Mutating a helical minibinder against the sigma factor SigW

The starting design was a 78-residue, three-helix minibinder modelled against SigW, an ECF RNA polymerase sigma factor. All structures and binding effects described here were computed, and none was measured in a laboratory.

Target sequence: MDLTQLIELYRGPLVGLIAAWGAPWNDAAEIAQDSFAEAYLSRESCRGLWSEPEVFGPWLSGVARNRYRNWARSRKRRRNHVVSVEATTLESVAAPADPEPAPQLEKLRSAIDQLPLKQRQVVLMHYLEETSIKEVAVLLSLREKTVEGRLYQARKALRRMLDGKVSTTQIGRMLLCL

Starting binder sequence: MSIKEMARRVVELLREYFEAKERGDLEGLERTLKEVEELFEEVKENTEDEDKKFLLLIDLMTMKSELKRAIRRVRASQ

Predicted starting complex, target first:
């Protein structure tokens, strides 16, 4: 598998995984970007053939977990934001505030936060970046059937948290709007 | 285009993205997304420096994802 294929396979699921750990989405994307860069630049330290999904996925996830933990600690002391291209640091423009979410969407985000971690992971990995069940399964080193089962249980739990008034189709539609 | 010129273009596209996002400029966001996708394909063909190529591809994939999400949010608010 070449380097472009690794980026395409893993970037989206990784952002969703980091978001599931607790990072806001903008921070999750930045942490994922930094984690990819670190994992790639340190790839000679990876045990096994790093270009294989079974090897790179766990390696990347480990780098991301470490960077997330460091980010979480630093967040209490100061705000960090780095957009890194070859020129190292870009001029930071304060991002405009996102519009206030609709009340239904805010209830959904709160319900997602209440999911067990394994369910929250697959929901955010699958829906936040529109990644396939296969891509989620590869990064988590799970069978696709396991990912499908967790998504099923997550959607069922979300429907209960929204008082059962929202159909499975409506939950899916709301999740696509995240 | 050299790898250095590609890196400058990535920086320019990032600024365009932030400006369009700040204004809620759907047309600007869509234009920026198309340009990011085009530059991504150009960077893929570059053979000058594999490490810098990989880092630019990561930056562009991140921008692509953020642009798609920003577009969805602006459309939902209209």
């Amino acid at each position: 598998m070449d380097l472009t294929q690794l980026i395409e396979l893993y970037r989206g699921p990784l952002v969703g995984l980091i978001a599931a750990w607790g990072a806001p989405w903008n921070d999750a994307a930045e942490i994922a970007q930094d984690s990819f860069a670190e994992a790639y630049l340190s790839r000679e330290s990876c045990r096994g053939l790093w270009s294989e999904p079974e090897v790179f996925g766990p390696w990347l996830s480990g780098v991301a977990r470490n960077r997330y933990r460091n980010w979480a600690r630093s967040r209490k002391r100061r705000r960090n934001h780095v957009v890194s291209v070859e020129a190292t640091t870009l001029e930071s423009v304060a991002a405009p505030a996102d519009p206030e979410p609709a009340p239904q969407l805010e209830k959904l985000r709160s319900a997602i936060d209440q999911l067990p971690l394994k369910q929250r992971q697959v929901v955010l990995m699958h829906y936040l970046e529109e990644t396939s069940i296969k891509e989620v399964a590869v990064l988590l080193s799970l069978r696709e059937k396991t990912v499908e089962g967790r998504l099923y249980q997550a959607r069922k739990a979300l429907r209960r948290m929204l008082d059962g008034k929202v159909s499975t189709t409506q939950i899916g539609r709301m999740l696509l709007c995240l | 285009m050299s790898i250095k010129e590609m890196a400058r273009r990535v920086v320019e596209l990032l600024r365009e993205y932030f400006e369009a996002k700040e204004r809620g400029d759907l047309e600007g966001l869509e234009r920026t997304l198309k340009e990011v996708e085009e530059l991504f394909e150009e960077v893929k063909e570059n053979t000058e420096d594999e490490d810098k190529k990989f880092l630019l591809l990561i930056d562009l994939m991140t921008m692509k994802s953020e642009l798609k999400r920003a577009i969805r949010r602006v459309r939902a608010s209209q």

Most contacts came from the binder's third helix. Its Phe54, Leu55, Leu57, Ile58 and Met61 lay across a largely hydrophobic target surface that included Leu3, Ile7, Phe36, Ala37 and Tyr40. Binder Asp59 and Thr62 hydrogen-bonded to target Gln33 and Arg11, respectively. The first helix rested against the target from Leu90 to Pro96, and the second touched target Thr4. Each round mutated the best design so far, the working design, and was judged against it.

Round 1. What Thr62Phe did was boost predicted binding. The threonine had touched and hydrogen-bonded to target Arg11. The phenylalanine gave up that bond but kept the contact and also reached target Ala32, Gln33 and Phe36, while binder Ser65 settled against Arg11. A few contacts from binder positions 54, 57 and 58 were lost, but the broad nonpolar ring probably covered enough new surface to outweigh them. This became the working design.

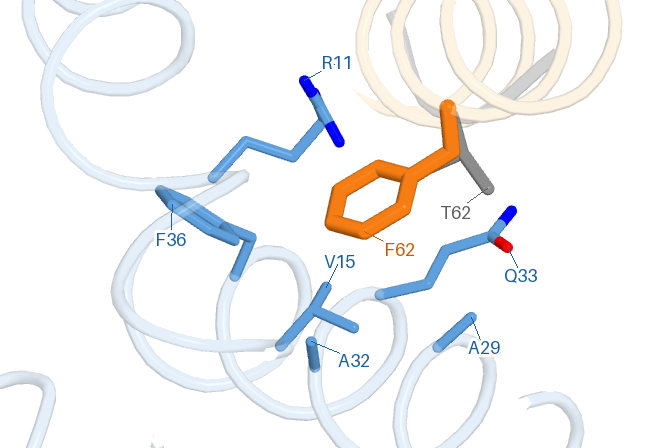
Thr62Phe beside target Arg11, Ala32, Gln33 and Phe36, with the old side chain gray, the new one orange and the target's residues blue. Dashes in these pictures mark polar contacts in a single prediction; the text goes by what most predictions agree on, which may be fewer bonds.

Round 2. With Arg15Tyr/Phe62Thr, the predicted affinity fell. Tyr15, on the binder's first helix, touched target Val93 just as the arginine had. Thr62 recovered the hydrogen bond to target Arg11 but lost Ala32 and Phe36. Given round 1, removing the ring was the likelier cause, although the tyrosine was never tested alone. Neither mutation was kept.

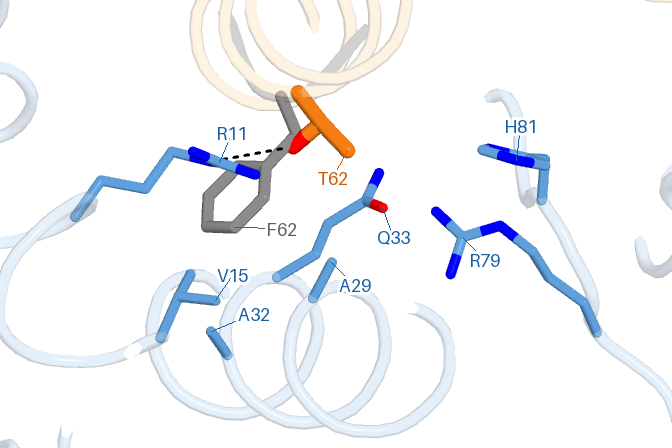
Phe62Thr with target Arg11, Ala32 and Gln33.

Round 3. Asp59Pro was unfavorable for computed binding. The aspartate's hydrogen bond to target Gln33 gave way to a proline contact with target Val82, and binder Ser65 and Arg69 lost hydrogen bonds farther along. Proline has no backbone NH and tends to bend a helix, so both the missing polar group and strain in the main binding helix may have contributed. Asp59 stayed.

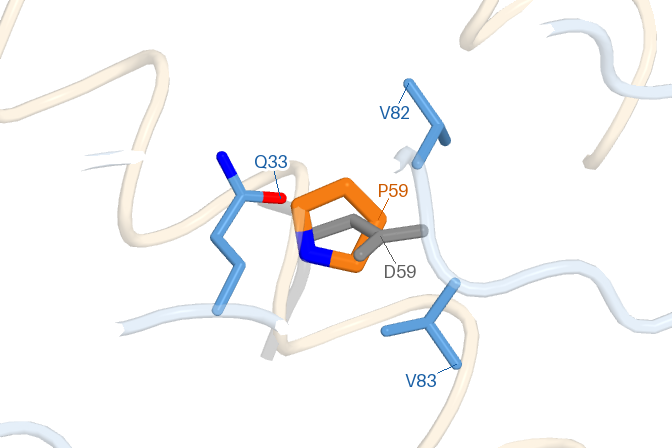
Asp59Pro near target Gln33, Val82 and Val83.

Round 4. Ile58Gly was expected to weaken the complex severely. The isoleucine had sat against target Ile7 and Phe36, and without it the binder could no longer be placed reliably. Glycine presumably left a hole in the middle of the hydrophobic interface and loosened the helix too. The mutation was dropped.

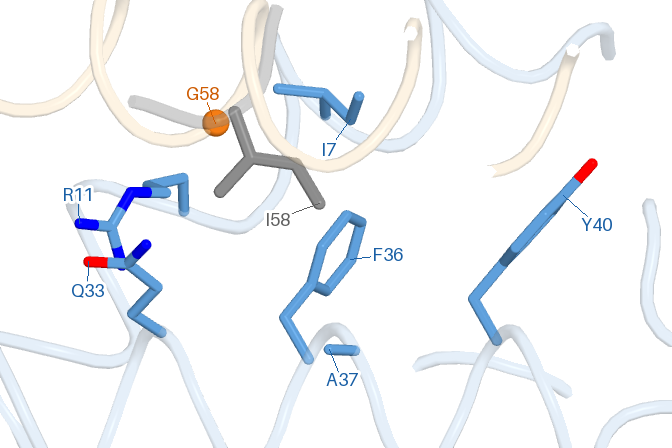
Ile58Gly among target Ile7, Phe36 and Ala37.

Round 5. The predicted consequence of Glu50Pro/Lys64Met was stronger binding. Binder position 50 only grazed target Tyr40 before and after, and position 64 had no persistent target contact with either side chain. The one addition, binder Val11 against target Val83, explained little. Proline is much easier to accommodate at the start of a helix, as here, than in the middle, but the credit could not be divided between the mutations. Both entered the working design.

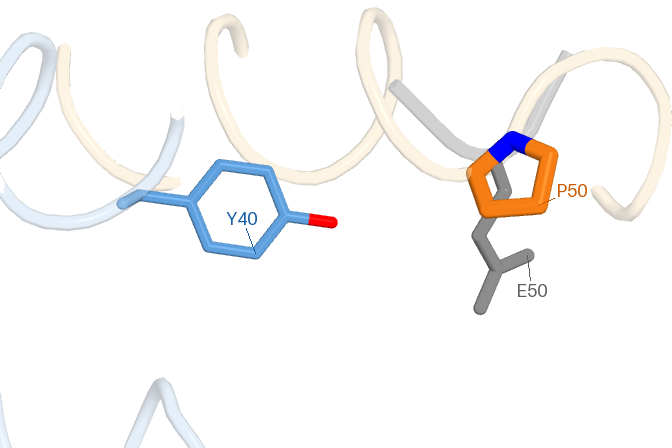
Glu50Pro next to target Tyr40.

Round 6. For Ala76Arg, the calculation showed a loss in complex formation. Neither side chain, near the binder's C-terminus, made lasting contact with the target. Yet the binder shifted, and its Ala7, Val10 and Val11 came away from target Val83 and Val85. The contacts did not reveal why the arginine had this effect, and Ala76 was retained.

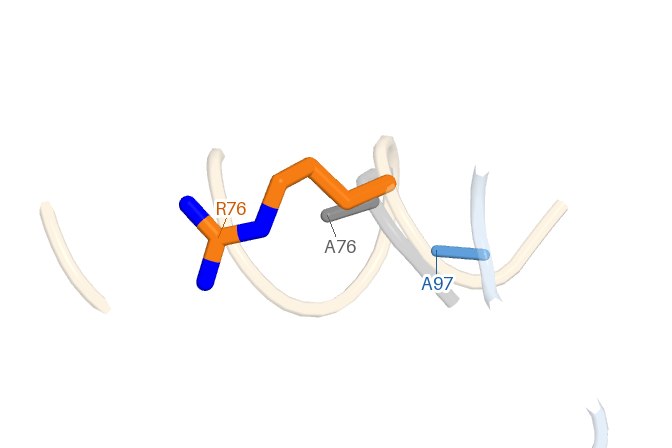
Ala76Arg near target Ala97, with the old binder superposed on the new pose.

Round 7. What Phe54Gly did was raise predicted binding substantially. The phenylalanine had leaned on target Leu3 and Tyr40, which the glycine hardly reached. The binder repositioned: the backbone of its Pro50 hydrogen-bonded to target Tyr40, its Asp51 met target Leu41, and its Phe40 met target Thr4. The ring had perhaps been propping this end of the helix away from a better fit. The same first-helix contacts disappeared as in round 6, suggesting that they were dispensable. Gly54 was carried forward.

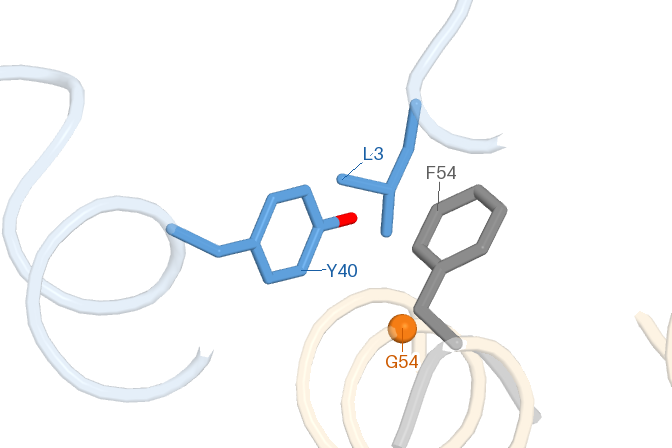
Phe54Gly with target Leu3 and Tyr40.

Round 8. With Gly54Thr/Arg69His, the computed affinity dropped sharply. Thr54 pressed against target Tyr40, which now hydrogen-bonded to binder Asp51 instead of the Pro50 backbone. Binder Asp51 also lost target Leu41, and binder Leu57 lost target Thr4. His69 exchanged the arginine's contact with target Trp25 for a hydrogen bond to the backbone of target Leu178. Renewed crowding at position 54 would agree with round 7, but the histidine could have shared the blame. Both were discarded.

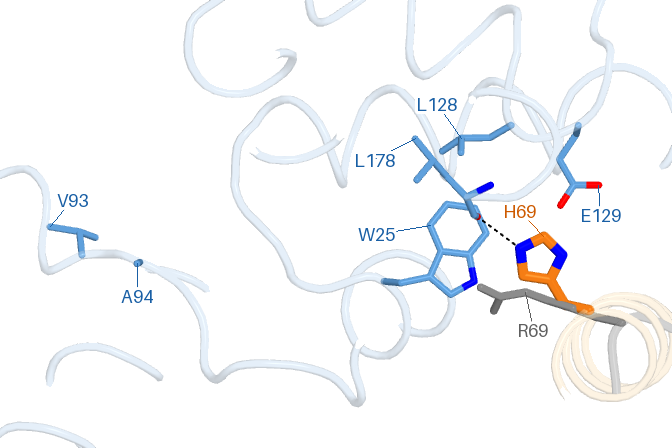
Arg69His with target Trp25 and Leu178.

Round 9. Ser77Lys was essentially neutral for predicted binding. Neither serine nor lysine at the binder's penultimate position engaged the target consistently, so the added charge apparently found no partner. The working design stayed as it was.

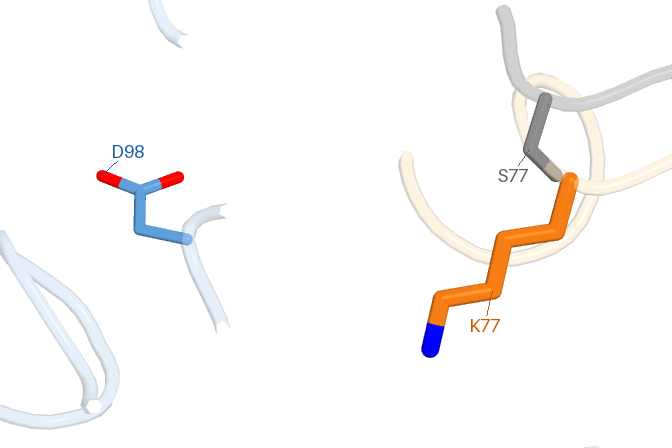
Ser77Lys near target Asp98.

Round 10. Phe62His was expected to weaken the complex greatly. The phenylalanine had contacted target Arg11, Ala32, Gln33 and Phe36, whereas the histidine variant gave no dependable binding arrangement. Histidine is also aromatic, but it is smaller and its ring nitrogens need hydrogen-bond partners when buried. The site seemed to call for a large nonpolar ring, and Phe62 remained.

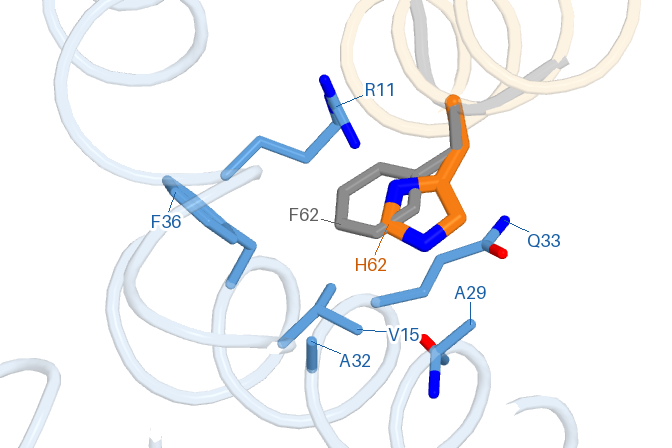
Phe62His by target Arg11, Ala32, Gln33 and Phe36, with the variant superposed on the earlier design's pose.

Round 11. The modelled consequence of Ile58Phe was much weaker binding. By now the isoleucine nestled among target Leu3, Ile7, Phe36 and Ala37, and with phenylalanine the binder's placement became uncertain. The rigid ring was probably too bulky. Together with round 4, this suggested a pocket that had to be filled without being overfilled, so Ile58 was kept.

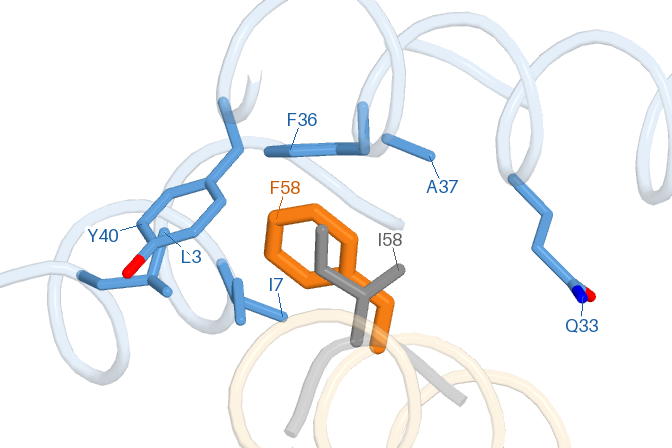
Ile58Phe among target Leu3, Ile7, Phe36 and Ala37.

Round 12. For Leu55Val/Arg69Met, the calculation showed little difference in complex formation. The shorter Val55 still touched target Leu41 but no longer Ala37, and Met69 lost the contact with target Trp25. Unless opposing effects cancelled, neither lost contact mattered much, which also made the loss of Trp25 a poor explanation for round 8. The pair was not adopted.

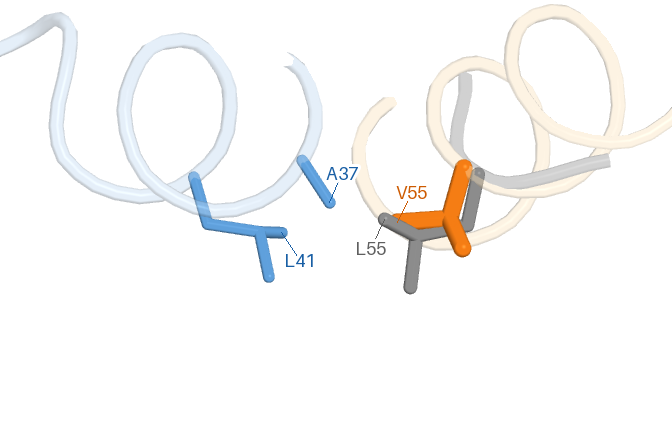
Leu55Val with target Ala37 and Leu41.

Round 13. What Phe62Val/Arg73Gln did was cut predicted binding heavily. Val62 held on to target Arg11 and Gln33 but fell short of Ala32 and Phe36, while Gln73 gave up the arginine's salt bridge to target Asp98. The binder moved, and its Ser65 left target Arg11. Either mutation could have hurt, though the valine fitted the pattern of smaller residues faring poorly at 62. Both were rejected.

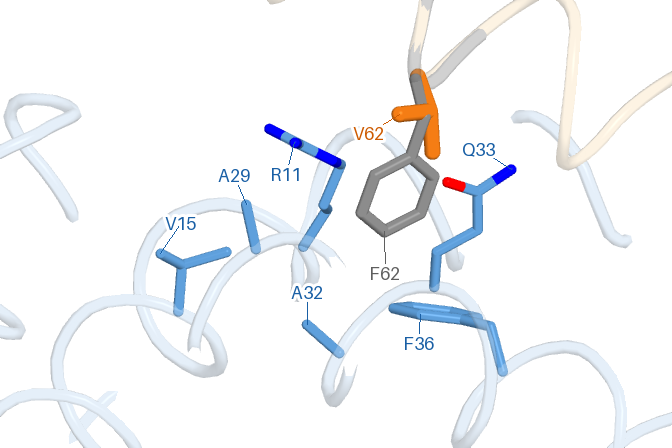
Phe62Val with target Arg11, Ala32, Gln33 and Phe36.

Round 14. With Phe40Asn/Phe62Met, the modelled affinity declined. Asn40, on the binder's second helix, lost the contact with target Thr4, and the binder shifted. Met62, like valine, reached target Arg11 and Gln33 but missed Ala32 and Phe36. A flexible hydrophobic chain seemed an incomplete substitute for the flat ring, although its effect could not be separated from the asparagine's. Both phenylalanines stayed.

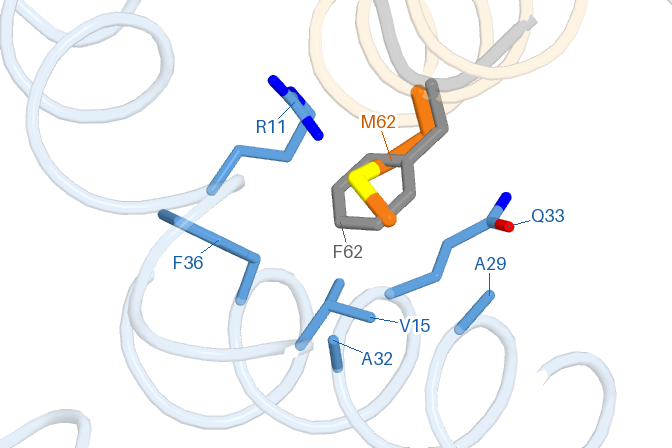
Phe62Met with target Arg11, Ala32, Gln33 and Phe36.

Round 15. Met61Trp was unfavorable for predicted binding. The methionine had spanned target Thr4, Ile7 and Glu8, and the tryptophan, despite its size, touched only the last two. The rigid indole probably followed the surface of this target helix less well. Met61 was retained.

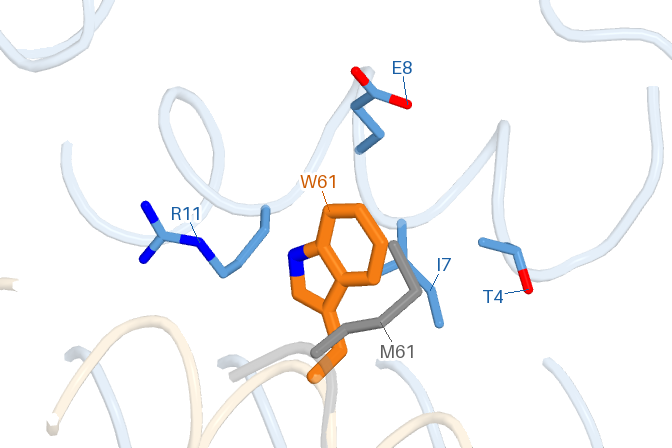
Met61Trp against target Thr4, Ile7 and Glu8.

The best design overall was the one from round 7, carrying Glu50Pro/Phe54Gly/Thr62Phe/Lys64Met. It was predicted to bind far better than the start, with a confidently modelled interface.

Final binder sequence: MSIKEMARRVVELLREYFEAKERGDLEGLERTLKEVEELFEEVKENTEDPDKKGLLLIDLMFMMSELKRAIRRVRASQ

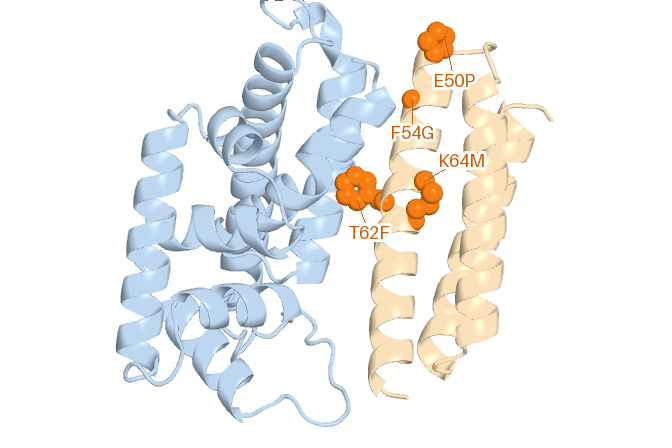
The whole final complex, with the target pale blue, the binder pale orange and the side chains that differ from the start as orange spheres.

Against this target, the predictions favored a binder helix anchored at two positions. Position 58 needed a medium-sized aliphatic side chain, isoleucine, among target Leu3, Ile7, Phe36 and Ala37. Position 62 needed a large nonpolar ring, phenylalanine, reaching from target Arg11 and Gln33 to Ala32 and Phe36. Around these, the models preferred glycine at 54 to leave room by target Tyr40, flexible methionine at 61 along target Thr4, Ile7 and Glu8, and aspartate at 59 to bond with target Gln33. Binder Pro50 and Met64 were supported only as a pair, and binder Phe40 and Arg73 looked worth keeping, though neither was tested alone. Positions 55 and 77 appeared more forgiving, and the evidence at 69 was mixed. The predictions argued against bulk at 54, glycine or phenylalanine at 58, smaller or polar residues at 62, proline at 59, tryptophan at 61 and arginine at 76.